Researcher: A tyrosine on a helix, near an acidic loop, marks this site on the PIK helical domain of Candida albicans phosphatidylinositol 4-kinase PIK1a.

The target is: MPVAPHELRDTIKSRDLGLFQCIDLLKQHNDNIGVHHQLVQKLYSYSYDELEFFIPQFIQLLVNFETDSMALEDFLLHYCNQFPHFSLIVFWYLQAFLFELRNEPKSYSFQTVRKFINKL

The starting nanobody is: EVQLVESGGGLVQAGGSLRLSCAASGFTFITGRMGWYRQAPGKQRVVVASIDRNGFTKYPDSVKGRFTISRDNAKNTVYLQMNSLKPEDTAVYYCAKIINISGEAKHWGQGTQVTVSS

Structure prediction before any mutation:
């Protein structure tokens, strides 16, 4: 759902913003570090079961949507440190991306995946 | 607000060269993955070069070895050097910010026409 810039602040703060919509906004605003931080802060408000279900989308955001913000990595590390099952799923997806990107080791995406795996 | 302005297009004979420029205007800073696309009449826009924030470049086989993308962050400018031009390179060339590795893009420029005569 498209959101006008002046409405974005209100949408981020809304209790009615669902996790799928939040992820979609993260994709749309990956190049805006302030908006990215605010959206990631919203992610902490969703239930664990919702977050676990959307792990593939979080990894897609990390690998494929370049950003100057560290907020998403910090969010993922937080849940990986608290929940071993979450960490296992994240690790499996990251290994798949390493294999997919194996011929592009200097790329941003490969370096991001490798660096993040080392923090787990 | 980000605006991207392409320049450097024109008419050139086959085998010739052109250098396209893509400058940010207004208040902004070009970061992240940038790309050059082209659109021939009646066809879809397709990527012909990309460069990520680490400087890693990718090209489709149709232009590999002939086209070179580069960036100058101090000037907020992205370039496309096109050598050994062929009539099939005739298209409108666009600069854009690429938001994912599948090539989805935003902040499109207005485009610059490149015409290669035989």
């Amino acid at each position: 759902m498209p959101v006008a810039p002046h409405e974005l602040r209100d949408t981020i703060k809304s209790r009615d913003l669902g996790l799928f919509q939040c992820i979609d906004l993260l994709k749309q605003h990956n190049d805006n570090i302030g908006v990215h931080h605010q959206l990631v802060q919203k992610l902490y408000s969703y239930s664990y079961d919702e977050l676990e279900f959307f792990i593939p989308q979080f990894i897609q955001l990390l690998v494929n949507f370049e950003t100057d913000s560290m907020a998403l990595e910090d969010f993922l590390l937080h849940y990986c440190n608290q929940f071993p099952h979450f960490s296992l799923i994240v690790f499996w997806y990251l290994q798949a991306f390493l294999f997919e990107l194996r011929n592009e080791p200097k790329s941003y995406s490969f370096q991001t995946v490798r660096k993040f795996i080392n923090k787990l | 607000e980000v605006q991207l302005v392409e320049s450097g297009g024109g008419l050139v004979q086959a085998g010739g060269s052109l250098r396209l420029s893509c400058a940010a205007s207004g208040f902004t800073f070009i970061t992240g993955r940038m790309g050059w696309y082209r659109q021939a009449p009646g066809k879809q826009r397709v990527v012909v070069a990309s460069i990520d924030r680490n400087g890693f470049t990718k090209y489709p086989d149709s232009v590999k070895g002939r086209f070179t993308i580069s960036r100058d962050n101090a000037k907020n400018t992205v370039y496309l050097q096109m050598n050994s031009l062929k009539p099939e390179d005739t298209a409108v060339y666009y600069c854009a910010k690429i938001i994912n590795i599948s090539g989805e893009a935003k902040h499109w420029g207005q485009g610059t026409q490149v015409t290669v005569s035989s």

Numbering is sequential along each chain, with no antibody scheme. How do they meet?

Modeller: All structures and outcomes here are computed, not measured. The binder's CDR2 lies against that tyrosine, Tyr108, and CDR3 against target Asn64 and Phe65. Binder Arg33, Arg53, Lys58 and Lys97 form salt bridges with target Glu66, Asp68, Glu104 and Asp31, respectively. This design is our initial baseline.

Researcher: What does R53H do? Binder Arg53 pairs with target Asp68 and rests on Tyr108.

Modeller: It is far inferior by the score, so Arg53 stays. The variant cannot be placed reliably on the target. Histidine, shorter and mostly neutral, probably cannot sustain the salt bridge.

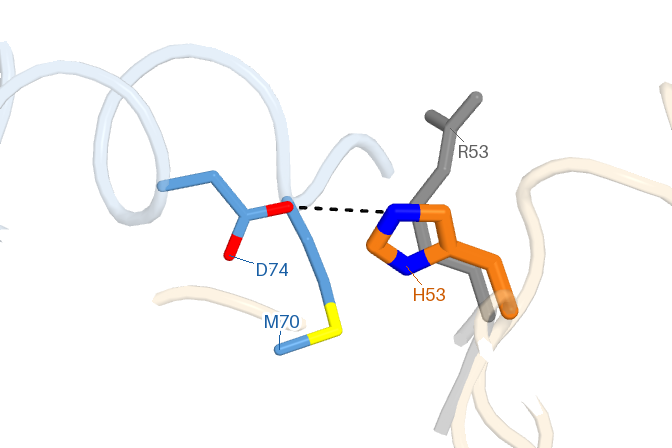
R53H with target Met70 and Asp74, the old binder overlaid on the new pose, shows the old side chain in gray, the new in orange and target residues in blue. Each close-up shows one of several predicted models, with close polar atoms joined by dashes; only those that persist from model to model count as bonds in the text.

Researcher: And F56Y+I99Q+I101V? Binder Phe56 lies against target Glu104, Lys106 and Ser107. Binder Ile99 grazes target Asn30, Asn64 and Phe65, while Ile101 touches that same Asn64.

Modeller: This variant is slightly superior by the score and becomes the baseline. Tyr56 keeps the same neighbours. Gln99 hydrogen-bonds to target Asn30 and the Lys27 backbone and rests on Phe65, while Val101 adds a backbone-to-backbone hydrogen bond with Asn64. The polar contacts may explain the gain, but no edit is isolated.

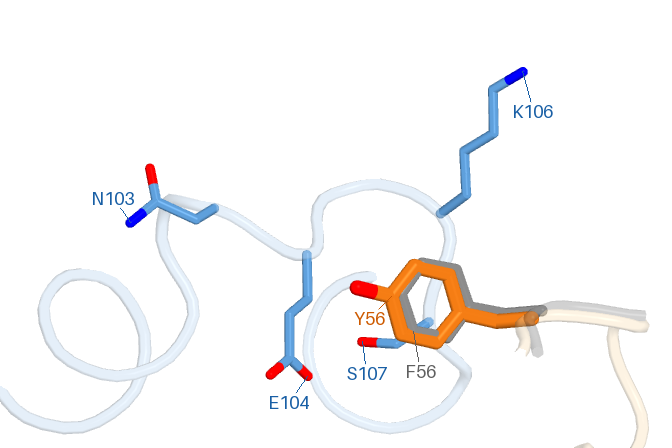
F56Y is shown with target Asn103, Glu104, Lys106 and Ser107.

Researcher: What about T31S+Q99I+G103Y? In the binder, Thr31 brushes target Asp68, Gln99 makes those hydrogen bonds, and Gly103 has no lasting contact.

Modeller: The combination is expected to hurt and is dropped. Ser31 hydrogen-bonds to target Asp68, but Ile99 makes only a backbone bond to Asn30, and Tyr103 finds no partner. Binder Lys97 also loses its salt bridge, so weaker CDR3 anchoring is a plausible cause.

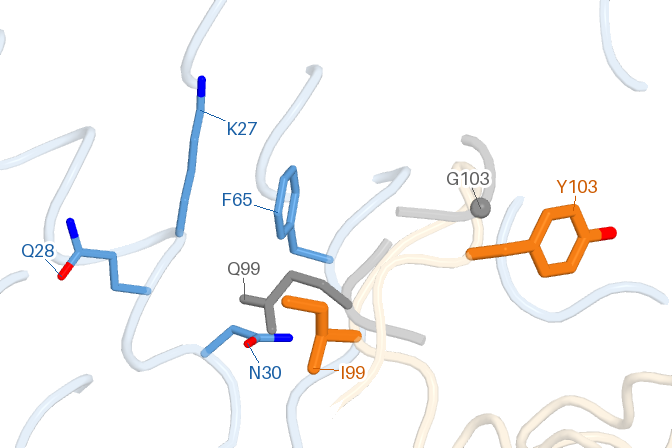
Q99I+G103Y appears with target Lys27, Gln28, Asn30 and Phe65.

Researcher: How does N54K+K58Y fare? Binder Asn54 bonds to the target's Lys106 backbone and touches Tyr108, and binder Lys58 pairs with target Glu104.

Modeller: By the score it is far inferior, and the baseline stands. No dependable pose emerges. Tyrosine removes a charge facing Glu104, and lysine may fit poorly where the shorter asparagine sits. Either could be responsible.

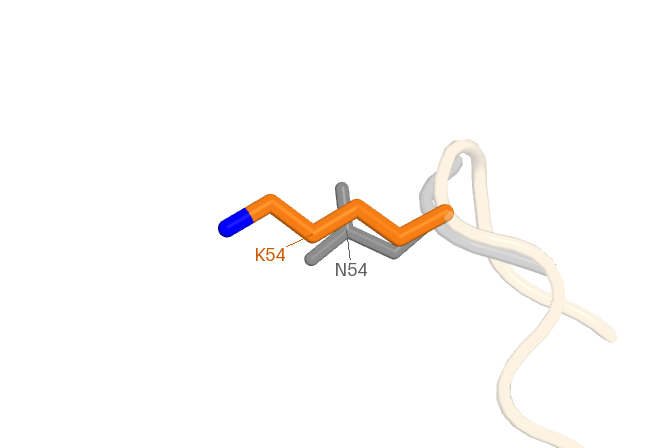
N54K is shown with the old binder overlaid on the new pose and no target residue near enough to draw.

Researcher: And R53N+Y56W? In this baseline, Arg53 contacts target Asp68, Tyr108 and the Thr67 backbone, while Tyr56 covers target Glu104, Lys106 and Ser107.

Modeller: The pair is expected to hurt greatly and is discarded. The pose is again uncertain. Losing the charge at position 53 would fit the histidine result, though the bulkier tryptophan may contribute.

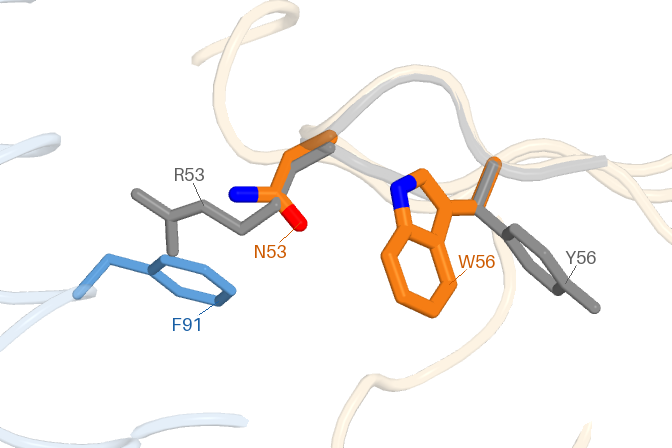
R53N+Y56W appears with target Phe91, the old binder overlaid on the new pose.

Researcher: What does R53K do at that same spot beside target Asp68 and Tyr108?

Modeller: It comes out about level, so the baseline keeps arginine. Lys53 retains the Asp68 salt bridge and Tyr108 packing and also contacts target Glu66. This suggests the position needs a positive charge on a long side chain.

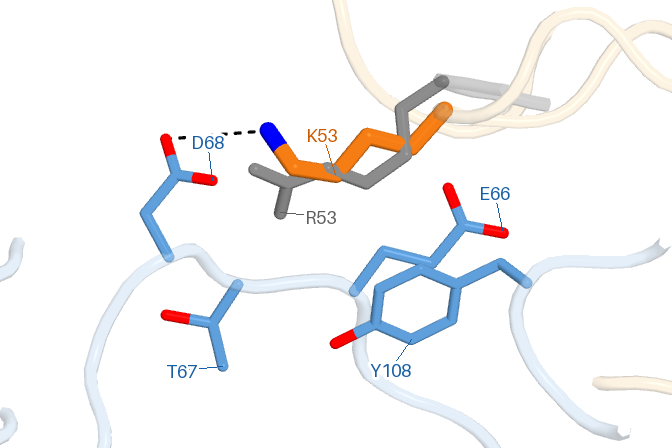
R53K is shown with target Glu66, Thr67, Asp68 and Tyr108.

Researcher: What about T31S+Q99M? Binder Thr31 skims target Asp68, and Gln99 engages target Lys27, Asn30 and Phe65.

Modeller: The score is essentially unchanged, as is the baseline. Ser31 has no steady partner, and Met99 keeps only the Phe65 packing. Binder Arg33 gains contacts with target Asn64 and Glu66, perhaps offsetting the lost hydrogen bonds and Lys97 salt bridge.

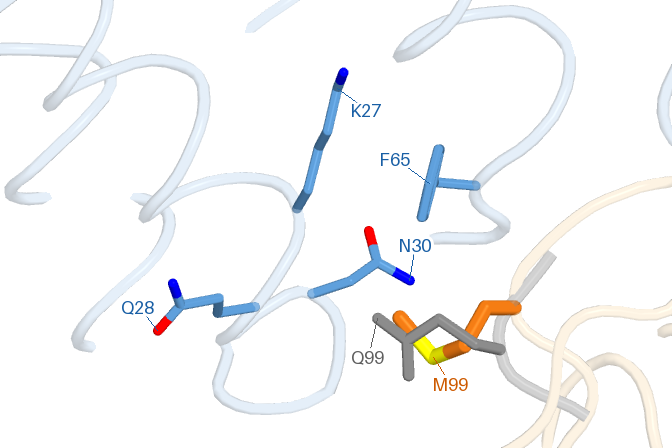
Q99M appears with target Lys27, Gln28, Asn30 and Phe65.

Researcher: And Q99L+K106S? That changes the same glutamine and the binder's own Lys106, which bonds to the target's Gln28 backbone.

Modeller: It is inferior by the score and is not kept. Leu99 makes only a backbone hydrogen bond to target Asn30, and Ser106 has no stable contact. Branched residues at 99 may reach Phe65 less readily than glutamine or methionine, but the serine could also carry the cost.

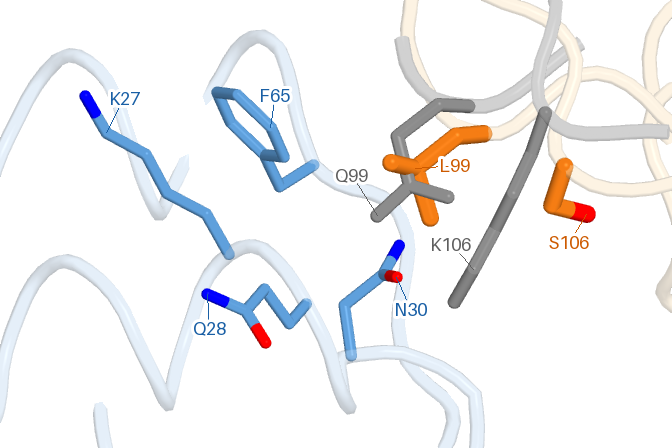
Q99L+K106S is shown with target Lys27, Gln28, Asn30 and Phe65.

Researcher: Binder Asn100 rests on target Phe65. What happens with N100F?

Modeller: That edit is expected to hurt, so Asn100 remains. The ring touches target Gln60, Leu61, Asn64 and Phe65, but binder Val101 loses its hold on Asn64, and binder Asn54 its bond to target Lys106. The added bulk seems to disturb more than it contributes.

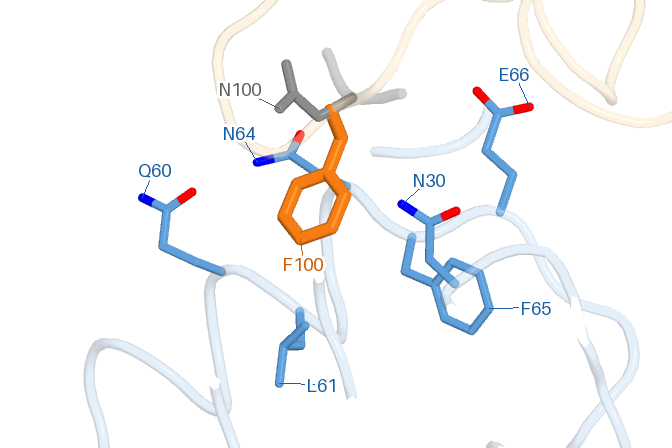
N100F appears with target Asn30, Gln60, Leu61, Asn64, Phe65 and Glu66.

Researcher: How about I30S+T31S? Binder Ile30 has no steady contact, and Thr31 only grazes target Asp68.

Modeller: This pair is inferior by the score and is set aside. Ser31 hydrogen-bonds to Asp68, while binder Lys97 and Gln99 lose their bonds to target Asp31 and Asn30. The local contacts do not explain those CDR3 losses.

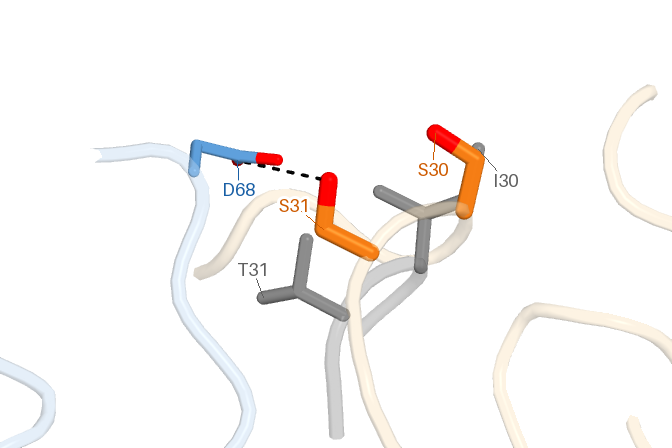
I30S+T31S is shown with target Asp68.

Researcher: And T31S+G32S+T57A? Of these binder residues, only Thr31 makes even light contact, with target Asp68.

Modeller: The predicted effect is neutral, and the baseline holds. Ser31 bonds to Asp68, Ser32 brushes target Glu66, and Ala57 has no partner. Binder Arg33 gains contacts with Glu66 while Gln99 loses its hydrogen bonds, so the changes may cancel.

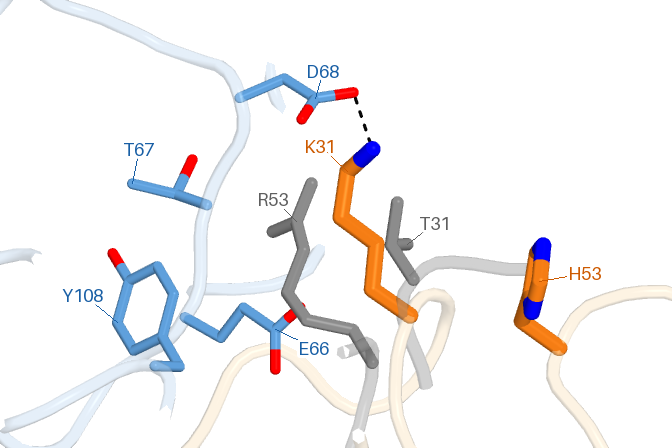
T31K+R53H is shown with target Glu66, Thr67, Asp68 and Tyr108.



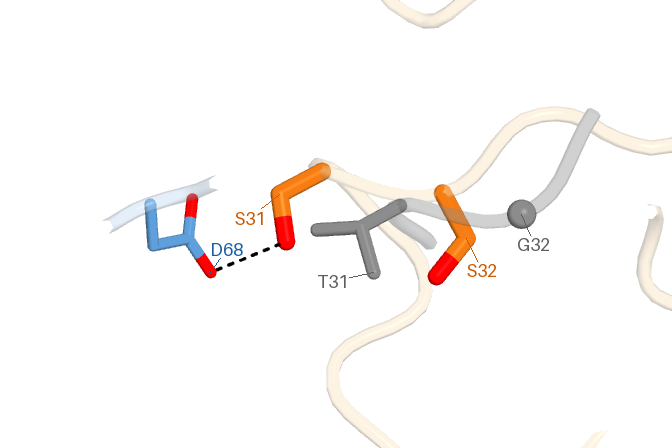
T31S+G32S appears with target Asp68.

Researcher: What of T31K+R53H+N54R, which comes just before that variant and shares its baseline? Binder Thr31 and Arg53 face target Asp68, and Arg53 and Asn54 lie against target Tyr108.

Modeller: It is expected to hurt badly and is rejected, with no trustworthy pose. Positive charges nearby apparently cannot replace the one at 53, although they may also do harm themselves.

Researcher: What does K106Y do? Binder Lys106 hydrogen-bonds to the target's Gln28 backbone.

Modeller: It is superior by the score and becomes the baseline. Tyr106 hydrogen-bonds to target Asn30 and lies against Phe65, and the pose shifts. Binder Arg53 takes over the salt bridge to target Glu66 from Arg33, and Gln99 trades its hydrogen bonds for packing against target Asn64. A ring with a polar tip probably suits this mixed surface.

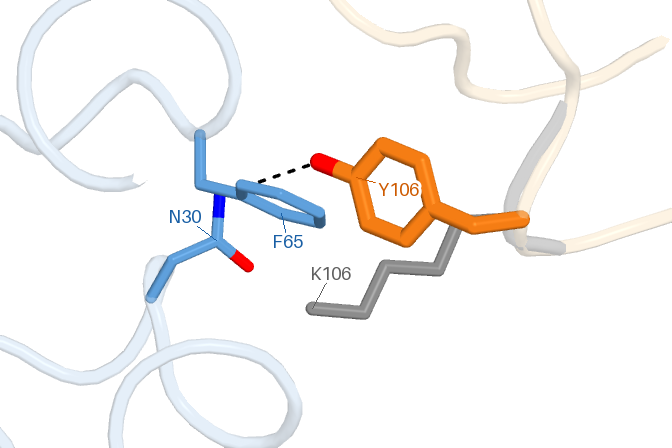
K106Y is shown with target Asn30 and Phe65, the old binder overlaid on the new pose.

Researcher: And T57A alone? Binder Thr57 has no lasting target contact.

Modeller: It makes little difference to the score, so Thr57 stays. Alanine finds no partner either, which probably explains the tolerance, although binder Val2 and Thr28 now touch target Asp31 and Asn32.

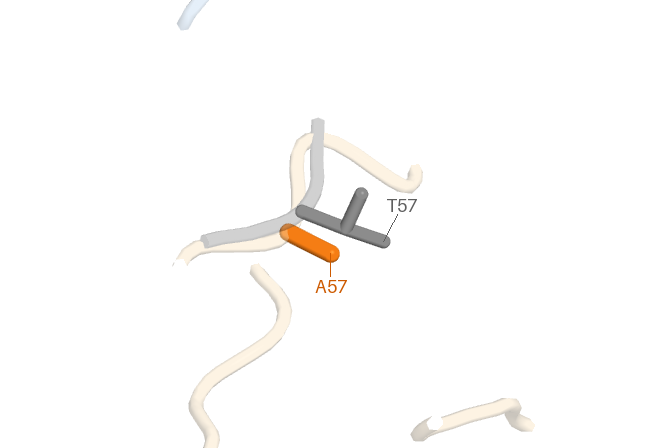
T57A appears with no target residue near enough to draw.

Researcher: How does I30S+S102F fare? Binder Ile30 still lacks a partner, and Ser102 makes a backbone hydrogen bond to target Asn64.

Modeller: This variant is expected to help greatly, and both edits enter the baseline. Phe102 settles against target Asn64 and Phe65, while Ser30 makes no steady contact. The pose shifts: binder Thr31 engages target Asp68, Arg33 regains its Glu66 salt bridge, and Gln99 leaves Asn64 and Phe65. Aromatic packing is a plausible reason, but neither edit is tested alone.

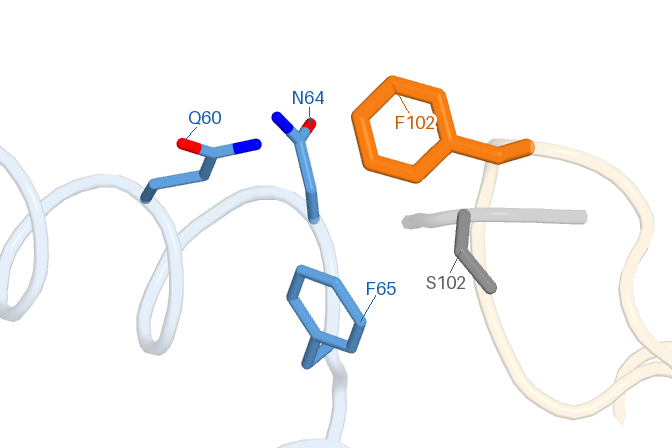
S102F is shown with target Gln60, Asn64 and Phe65, the old binder overlaid on the new pose.

Researcher: What about T31S alone, now that binder Thr31 both hydrogen-bonds to target Asp68 and presses against it?

Modeller: It scores about the same, and Thr31 is retained. Serine keeps the hydrogen bond without the packing, and binder Tyr106 loses touch with target Pro2. The hydroxyl appears sufficient here.

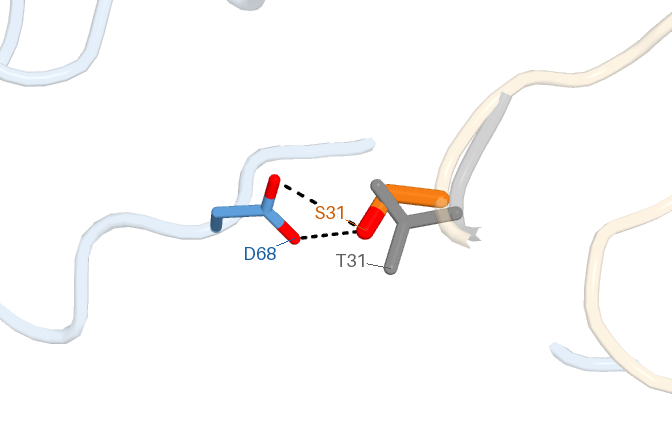
T31S appears with target Asp68.

Researcher: Which design is best overall?

Modeller: The one carrying I30S+F56Y+I99Q+I101V+S102F+K106Y, which is far superior to the start by the score and has a confidently predicted interface.

Its sequence is: EVQLVESGGGLVQAGGSLRLSCAASGFTFSTGRMGWYRQAPGKQRVVVASIDRNGYTKYPDSVKGRFTISRDNAKNTVYLQMNSLKPEDTAVYYCAKIQNVFGEAYHWGQGTQVTVSS

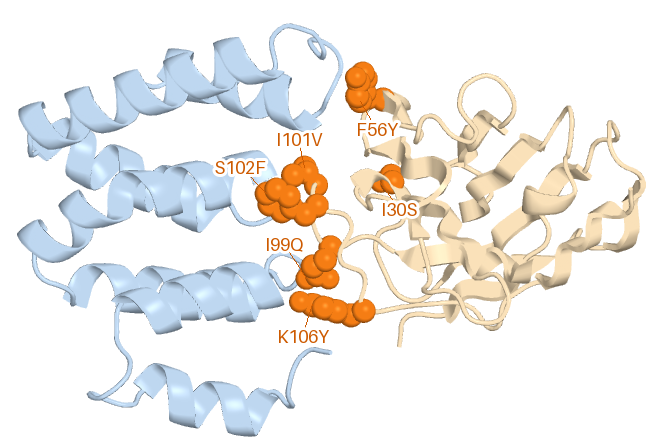
The whole final complex shows the target in pale blue, the binder in pale orange, and side chains that differ from the start as orange spheres.

Researcher: What does this target want from a binder?

Modeller: The predictions favor positive charges facing its acidic residues. The clearest case is arginine or lysine at binder position 53, against target Asp68 and Tyr108. Binder Arg33, Lys58 and Lys97 pair with target Glu66, Glu104 and Asp31, and a small hydroxyl side chain at binder position 31 also meets Asp68. In CDR2, Asp52, Asn54 and an aromatic residue at 56 cover the target stretch from Glu104 to Tyr108.

In CDR3, they favor compact Asn100 and Val101 alongside Phe102, all around target Asn64 and Phe65. Polar Gln99 bonds to target Gln28, Asn30 and Asp31, and binder Tyr106 ends up against target Met1 and Pro2. They argue against removing the charge at binder position 53, making the N54K+K58Y pair, putting phenylalanine at 100 and, less certainly, placing branched hydrophobic residues at 99.